The binder covers a broad surface of a lysozyme inhibitor from Campylobacterales, made mostly of β-strands, with a short helix and several loops alongside. It is an 83-residue minibinder with four helices. All structures and binding effects here are computed rather than measured, so they may be mistaken.

Target (possibly one domain of the protein): MKYLLALVLLSPALFASKVFEQNIKYTCLNTYNIIQGKRITLSYDEAIKKPLKIMLHKNKLYSSADEIYEFKMKKNELISYSNEKTMLLLDKDLGLGLVPKKGRGAYQYYYQCVKTRK

Starting binder: DDFLDLDDDDDGDDGDKRRRKLAKKWFKQDGEDDDEAARKYKAAENVPEELMVQFKDDGDDEEKFEEKALLRFLLWRRWLRSQ

Predicted starting complex, target first:
């Protein structure tokens, strides 16, 4: 049974480290916004200074804008989260949309995200 | 499948507090993760005209608002795939 003990010894340290720190993290940069029917984009220098960071865990999404969103719906390749103020949309290509409920869609903010490690 | 991992095995209030604290710590990190996002940044060009149309305000019907937002996002995703 030496091989079973060796496998157990090799697995537990790696497994414990990854399980306790495993969260899905995205760093998102604004690509364009729609404000009252007009497309408005940040300059590159402005976009890279204002990343939106999100962390997903189970049915919750935490944002660097100090917001928490709850899972709302999953349809095909889209998933939506919401809170009392904003609807957040995310697709499999890591496009992210923020649509504030106030203004009934007059303000829309779109980001492109990359998955970050750790 | 990271995008679709919706396991609802929540630890209640203590888990939420721990997760919020971890997220705030990660959000305060700068530099390395921001550099990776900046290297992959690409401004959107040729935004579809359907995304330029403002929603009509029709009162308190939140379900119609959410349906319209979802539809517009689907059009944006379709546009991304065609690029």
């Amino acid at each position: 049974m030496k091989y079973l003990l060796a496998l157990v010894l090799l697995s537990p340290a790696l497994f414990a480290s990854k399980v306790f720190e495993q969260n899905i993290k995205y760093t998102c940069l604004n690509t364009y916004n729609i404000i009252q029917g007009k497309r408005i984009t940040l300059s590159y220098d402005e976009a890279i200074k204002k990343p939106l960071k999100i962390m997903l865990h189970k049915n919750k999404l935490y944002s660097s804008a100090d917001e928490i969103y709850e899972f709302k719906m999953k349809k095909n390749e889209l998933i939506s989260y919401s809170n009392e103020k904003t609807m957040l949309l995310l697709d499999k290509d890591l496009g992210l949309g923020l649509v504030p409920k106030k203004g009934r869609g007059a303000y829309q903010y779109y980001y492109q995200c990359v998955k970050t490690r750790k | 499948d990271d995008f679709l991992d919706l396991d609802d095995d929540d630890d209640g209030d203590d888990g939420d507090k721990r997760r919020r604290k971890l997220a705030k710590k990660w959000f305060k990190q700068d530099g390395e993760d921001d550099d990776e996002a900046a290297r992959k940044y690409k401004a959107a060009e040729n935004v579809p005209e359907e995304l330029m149309v403002q929603f009509k305000d029709d009162g308190d019907d939140e379900e119609k608002f959410e349906e319209k937002a979802l539809l517009r996002f689907l059009l944006w995703r379709r546009w991304l795939r065609s690029q």

Each round mutates the running best, initially the starting binder, and is compared with it. Mutations always refer to binder residues.

Round 1. What does E36D+A38V, both in helix 3, do?

Result: The pair is predicted to be neutral and is not kept. The shorter D36 gives up a salt bridge to target R117 and rests against V114, while V38 makes firmer contact with target Y44. The pose shifts, and the gains and losses may cancel.

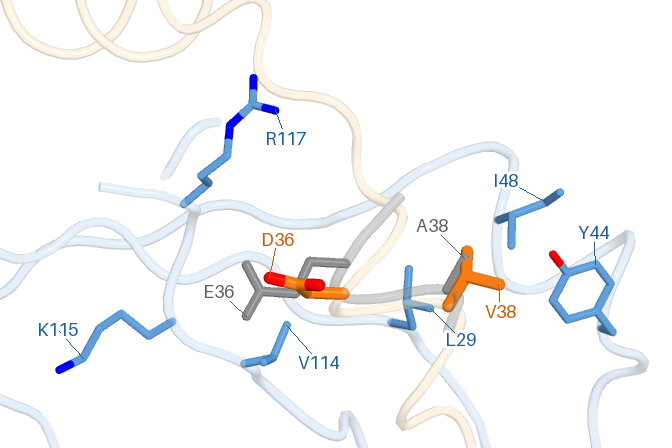
A38V and E36D near target Y44, V114 and R117, with old side chains in gray, new ones in orange and target residues in blue. Dashes in these pictures mark polar contacts in a single prediction; some don't hold up in repeat predictions, and the text doesn't count them.

Round 2. How does F27E+K42R fare?

Result: Predicted binding is weaker. F27, in helix 2, lies across target K53, I54, M55, Y62, S63 and S64, whereas loop residue K42 only grazes target T31. A charge may suit the ring's partly nonpolar site poorly, but the mutant cannot be placed reliably, and neither mutation is tested alone.

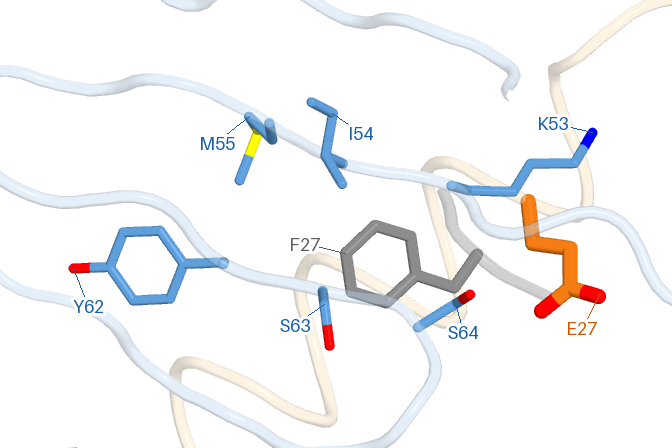
F27E with target K53, I54, M55, Y62, S63 and S64.

Round 3. What follows from D9Q+A37P?

Result: Predicted binding is about the same, so the running best stands. Loop position 9 loses its backbone hydrogen bond to target K58, but binder D8 picks up a salt bridge to that lysine, perhaps compensating. In the shifted pose, P37 meets target V114 instead of T27 and L29.

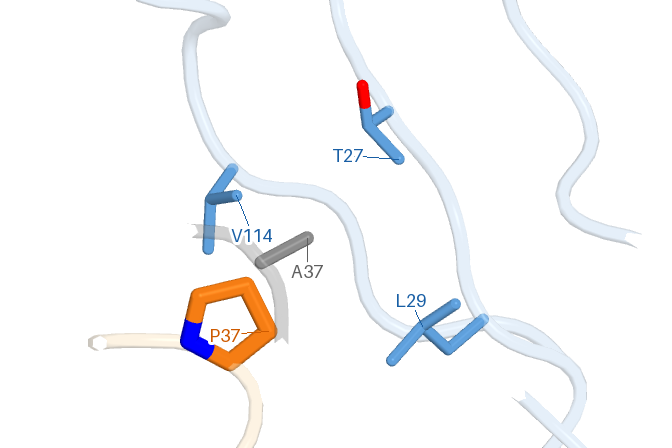
A37P with target T27, L29 and V114.

Round 4. What is the effect of L4R+D30P+A37G?

Result: These mutations are predicted to be neutral and are set aside. Position 4, in helix 1, loses target K74, and G37 lacks the methyl group that touched target T27 and L29. Loop position 30 only brushes target K53 either way. The lost contacts seem dispensable here.

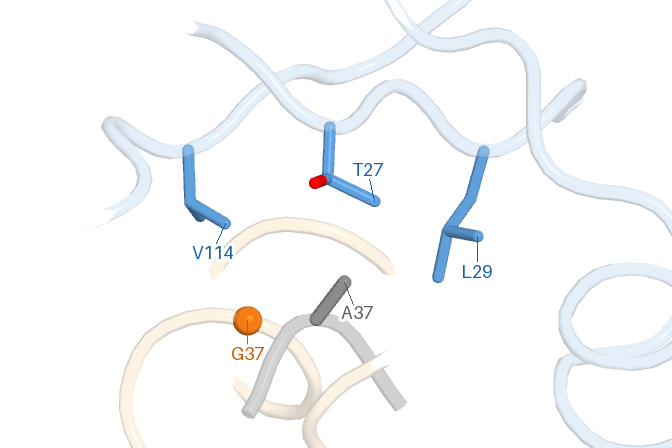
A37G with target T27, L29 and V114.

Round 5. Where does L4Y+F27D leave the design?

Result: It is expected to bind about as well, and the running best stays. Y4 has no lasting target contact, and D27 merely skims the edge of the phenylalanine's site. Binder D16 gains a hydrogen bond to target Y62 and contact with I68, which may offset the loss. The F27 ring can evidently be spared in this setting.

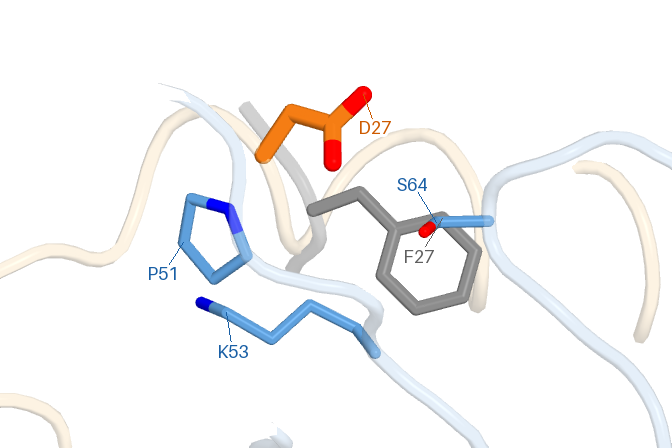
F27D near target P51, K53 and S64, with the old binder overlaid on the new pose.

Round 6. How does D30S+A38F+K42Q compare?

Result: Predicted binding is essentially unchanged, and nothing is carried forward. Positions 30 and 42 stay at the fringe. F38 reaches target L29, Y44, C113 and V114, much more than alanine does, yet the added nonpolar contact brings no net gain in this combination.

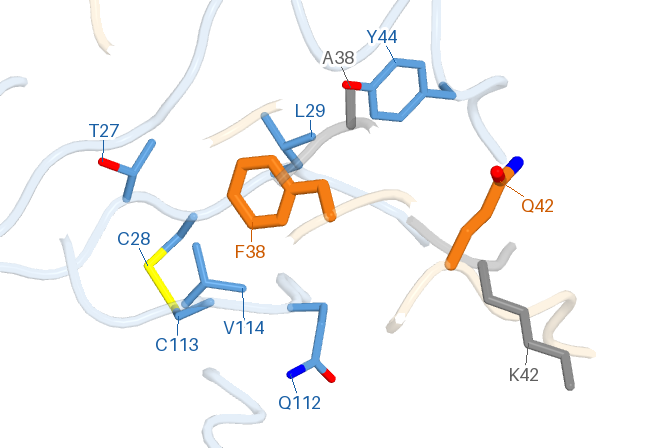
A38F and K42Q near target L29, Y44, C113 and V114, with the old binder overlaid on the new pose.

Round 7. What happens with F3D+A43R?

Result: The pair is predicted to strengthen binding and becomes the running best. F3, in helix 1, lies against target E77, L78, I79, L90, D91 and K92, while D3 makes no lasting contact. Loop residue R43 adds a hydrogen bond to the backbone of target L42, which alanine's side chain cannot do. Binder L6 also gains contacts with target N23 and H57. Either the new bond or a resettled helix 1 could be responsible.

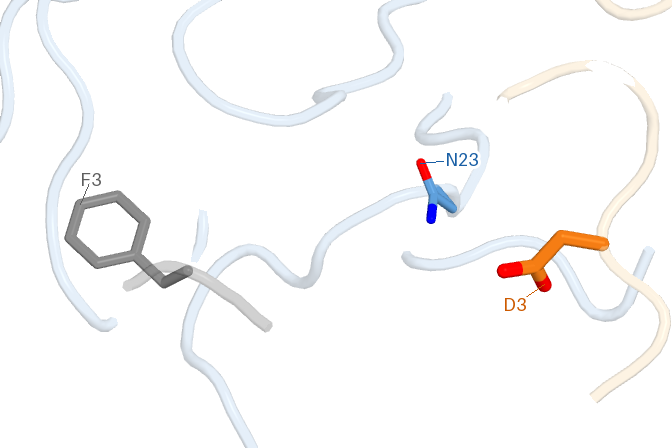
F3D near target N23, with the old binder overlaid on the new pose.

Round 8. What does D16R+F27P+L70I do?

Result: It is predicted to destabilize the complex. In helix 2, R16 loses the salt bridge to target K60, and P27 loses both the ring's contacts and a backbone hydrogen bond to target K53. Proline may also distort the helix. In helix 4, I70 keeps target L78 and L89 but not M73. The pose shifts, and the causes cannot be separated.

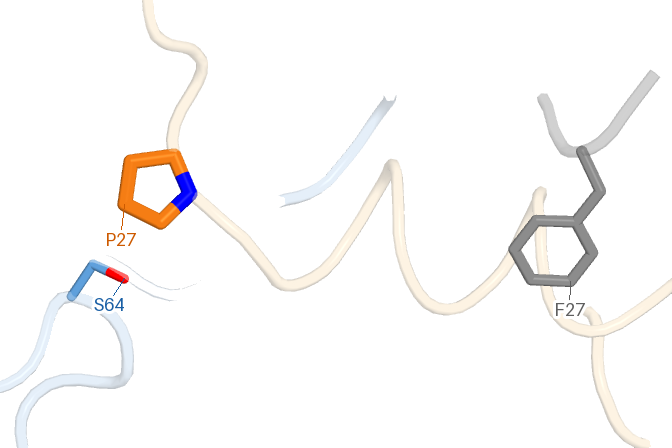
F27P near target S64, with the old binder overlaid on the new pose.

Round 9. How does F27P+E32R fare?

Result: The mutant is expected to be a weaker binder. Position 32, in helix 3, stays clear of the target before and after. P27 leaves the site around target M55 and only grazes K118 in a shifted pose, making proline the likelier cause.

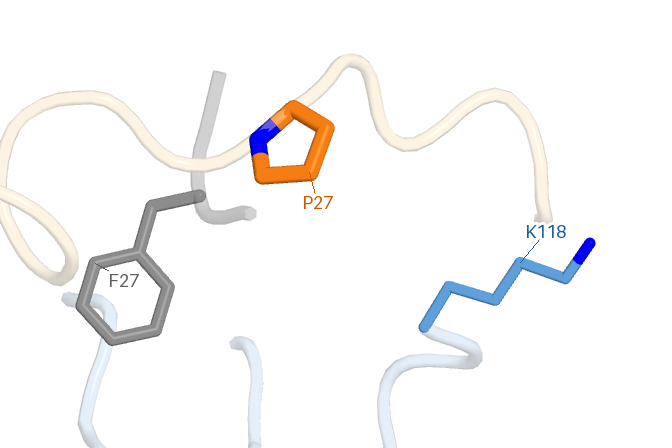
F27P near target K118, with the old binder overlaid on the new pose.

Round 10. What comes of E32D+A37G+Y41V?

Result: The combination is predicted to be deleterious. Loop residue Y41 lies against target L29, N30, T31, Y44 and A47 and hydrogen-bonds to the N30 backbone. V41 reaches only target Q112, G37 retains a faint contact with V114, and D32 stays off the interface. Since A37G is tolerated in round 4, losing the tyrosine is the main suspect.

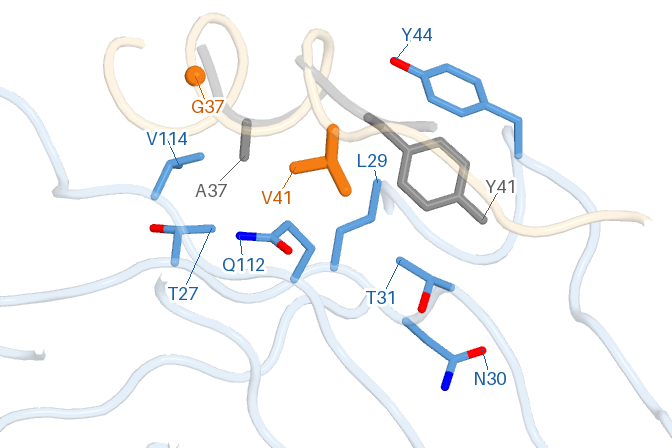
Y41V and A37G near target L29, N30, T31, Y44, Q112 and V114.

Round 11. What is the effect of D16R+W26S+F27P, all in helix 2?

Result: This set is predicted to weaken binding. W26 covers target N23, I24, K25 and M55, but the small serine holds none of them. R16 and P27 also lose their partners, and the pose shifts. Removing these contacts together probably loosens the helix from the target's strands.

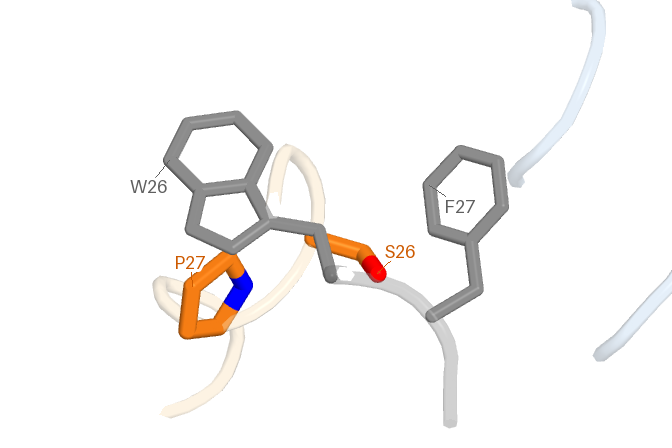
F27P and W26S, with the old binder overlaid on the new pose and no target residue near enough to draw.

Round 12. How does E32R+Q54D+W76Y compare?

Result: Predicted binding is stronger, and this becomes the running best. In helix 4, Y76 keeps tryptophan's contacts with target Y32 and Y110 and adds a hydrogen bond to T31. Loop residue D54 gains contact with target A106. R32 sits near the like-charged target R117, so the other two mutations are more plausible sources of the gain, though neither is isolated.

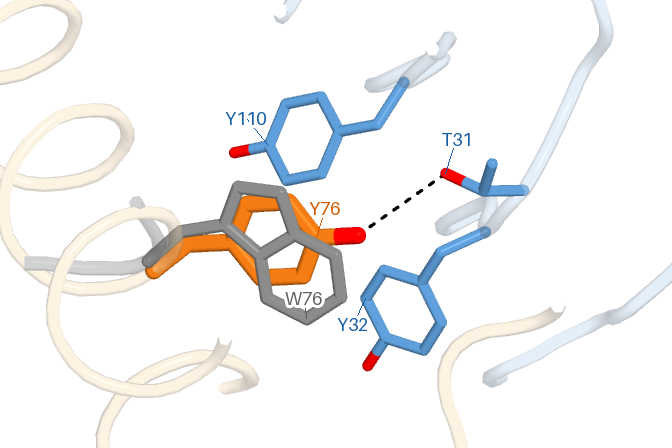
W76Y with target T31, Y32 and Y110.

Round 13. What follows from F27V+F65E?

Result: Predicted binding is far weaker. V27 loses the backbone hydrogen bond to target K53 and no longer reaches M55 or Y62. F65, in helix 4, rests on target V99, K101 and R104, whereas E65 makes only glancing contacts despite the positive charges nearby. That site seems to prefer nonpolar bulk, although both mutations may contribute.

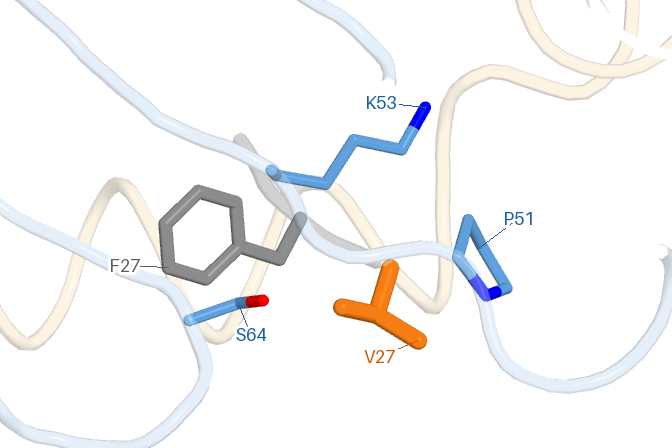
F27V near target P51, K53 and S64, with the old binder overlaid on the new pose.

Round 14. What does E67V+Y76L, both in helix 4, do?

Result: The pair is predicted to weaken binding. Position 67 has no lasting target contact in either form. L76 still touches target Y32 and Y110 but cannot hydrogen-bond to T31. Tryptophan also lacks that bond in the earlier models, which suggests the tyrosine hydroxyl is useful.

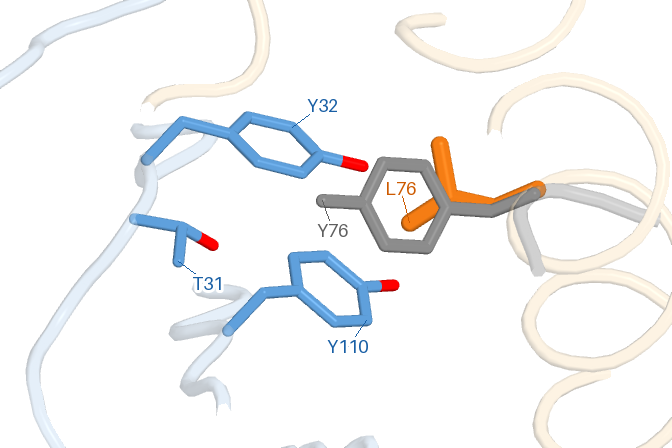
Y76L with target T31, Y32 and Y110.

Round 15. Where does D9M+A23D+A37L leave the design?

Result: It is expected to be a much weaker binder. Beforehand, D9 has no lasting contact, A23 in helix 2 sits against target M55, and A37 against target L29. Aspartate may put charge on a nonpolar surface, and leucine may crowd its site. With no reliable model of the mutant complex, both ideas remain guesses.

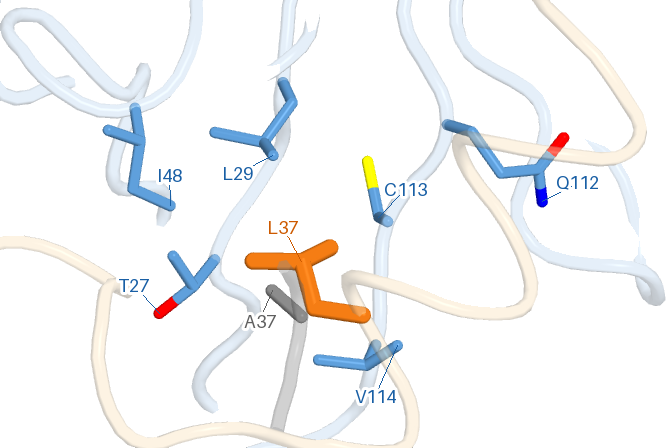
A37L near target T27, L29, I48 and V114.

Round 16. What happens with W26E+F55L?

Result: These mutations are predicted to stabilize the complex, giving a new running best. E26 trades tryptophan's contacts with target N23, K25 and M55 for a salt bridge to K25. In the loop, F55 touches only target G105, while L55 also reaches V99 and Q108 and forms a backbone-to-backbone hydrogen bond with G105. Charge pairing and a closer loop fit could both help.

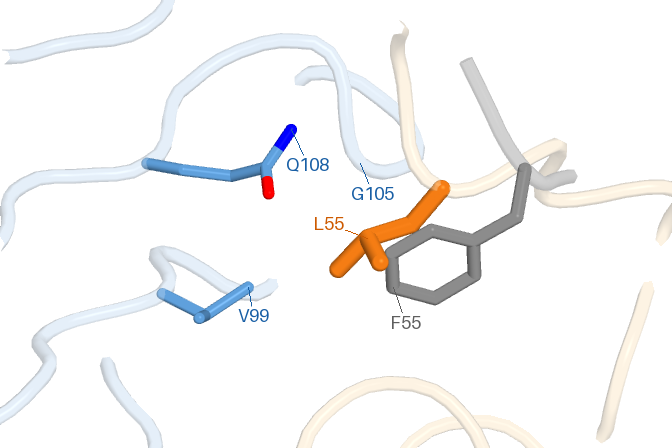
F55L with target V99, G105 and Q108.

Round 17. How does A38G+Y41F fare?

Result: The pair is predicted to be deleterious. G38 loses a backbone hydrogen bond to target Y44 and contact with I48, and glycine may loosen helix 3. F41 still lies against target L29, Y44 and A47 but, without a hydroxyl, loses the bond to the N30 backbone. Valine loses that bond too, so it may matter, though neither substitution is tested alone.

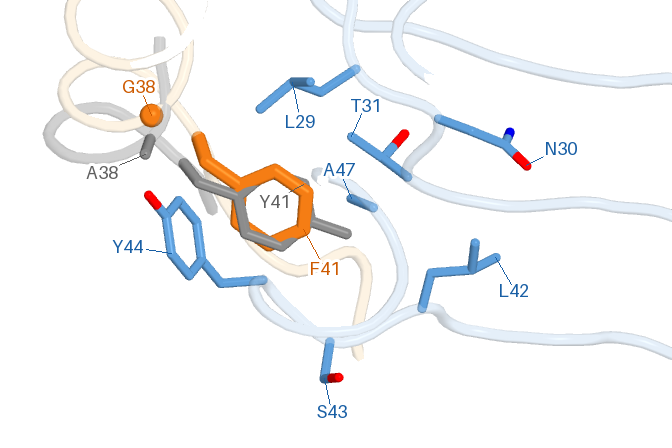
Y41F and A38G near target L29, N30, T31, Y44 and A47.

The best design overall comes from round 16 and carries F3D+W26E+E32R+A43R+Q54D+F55L+W76Y. Its predicted binding is far stronger than that of the starting binder, and its interface is modelled with confidence.

Final binder: DDDLDLDDDDDGDDGDKRRRKLAKKEFKQDGRDDDEAARKYKRAENVPEELMVDLKDDGDDEEKFEEKALLRFLLYRRWLRSQ

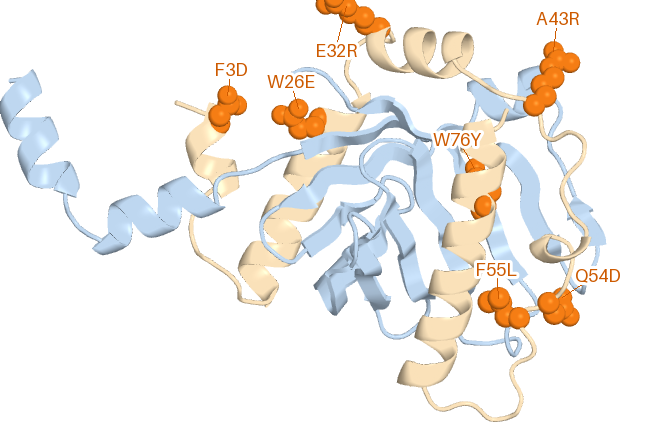
The whole final complex, with the target in pale blue, the binder in pale orange and side chains that differ from the start as orange spheres.

The predictions favor a binder that grips this target with helix 2, helix 4 and the stretch between them, while helix 1 contacts appear dispensable. Tyrosines suit binder positions 41 and 76, where a ring covers the surface and a hydroxyl can reach the target's N30 backbone or T31, respectively. Nonpolar side chains suit the area around target V99, with leucine at binder position 55 and phenylalanine at 65. Phenylalanine is also the safest choice at binder position 27, over target M55, although aspartate is tolerated once. Binder F73 lies on a largely nonpolar patch including target L78, L89 and Y110, but it is never mutated, so its importance is inferred from contacts alone.

Around these sites, the models pair acidic binder residues with target lysines: D16 with K60, E26 with K25, D34 with K53, and E62 and E66 with K72. Alanine serves at binder positions 23, 37 and 38, and larger replacements bring no predicted gain. The predictions argue against proline at 27, losing either tyrosine hydroxyl, and placing charge at 23 or 65, with the caution that each of these is tested only alongside other mutations.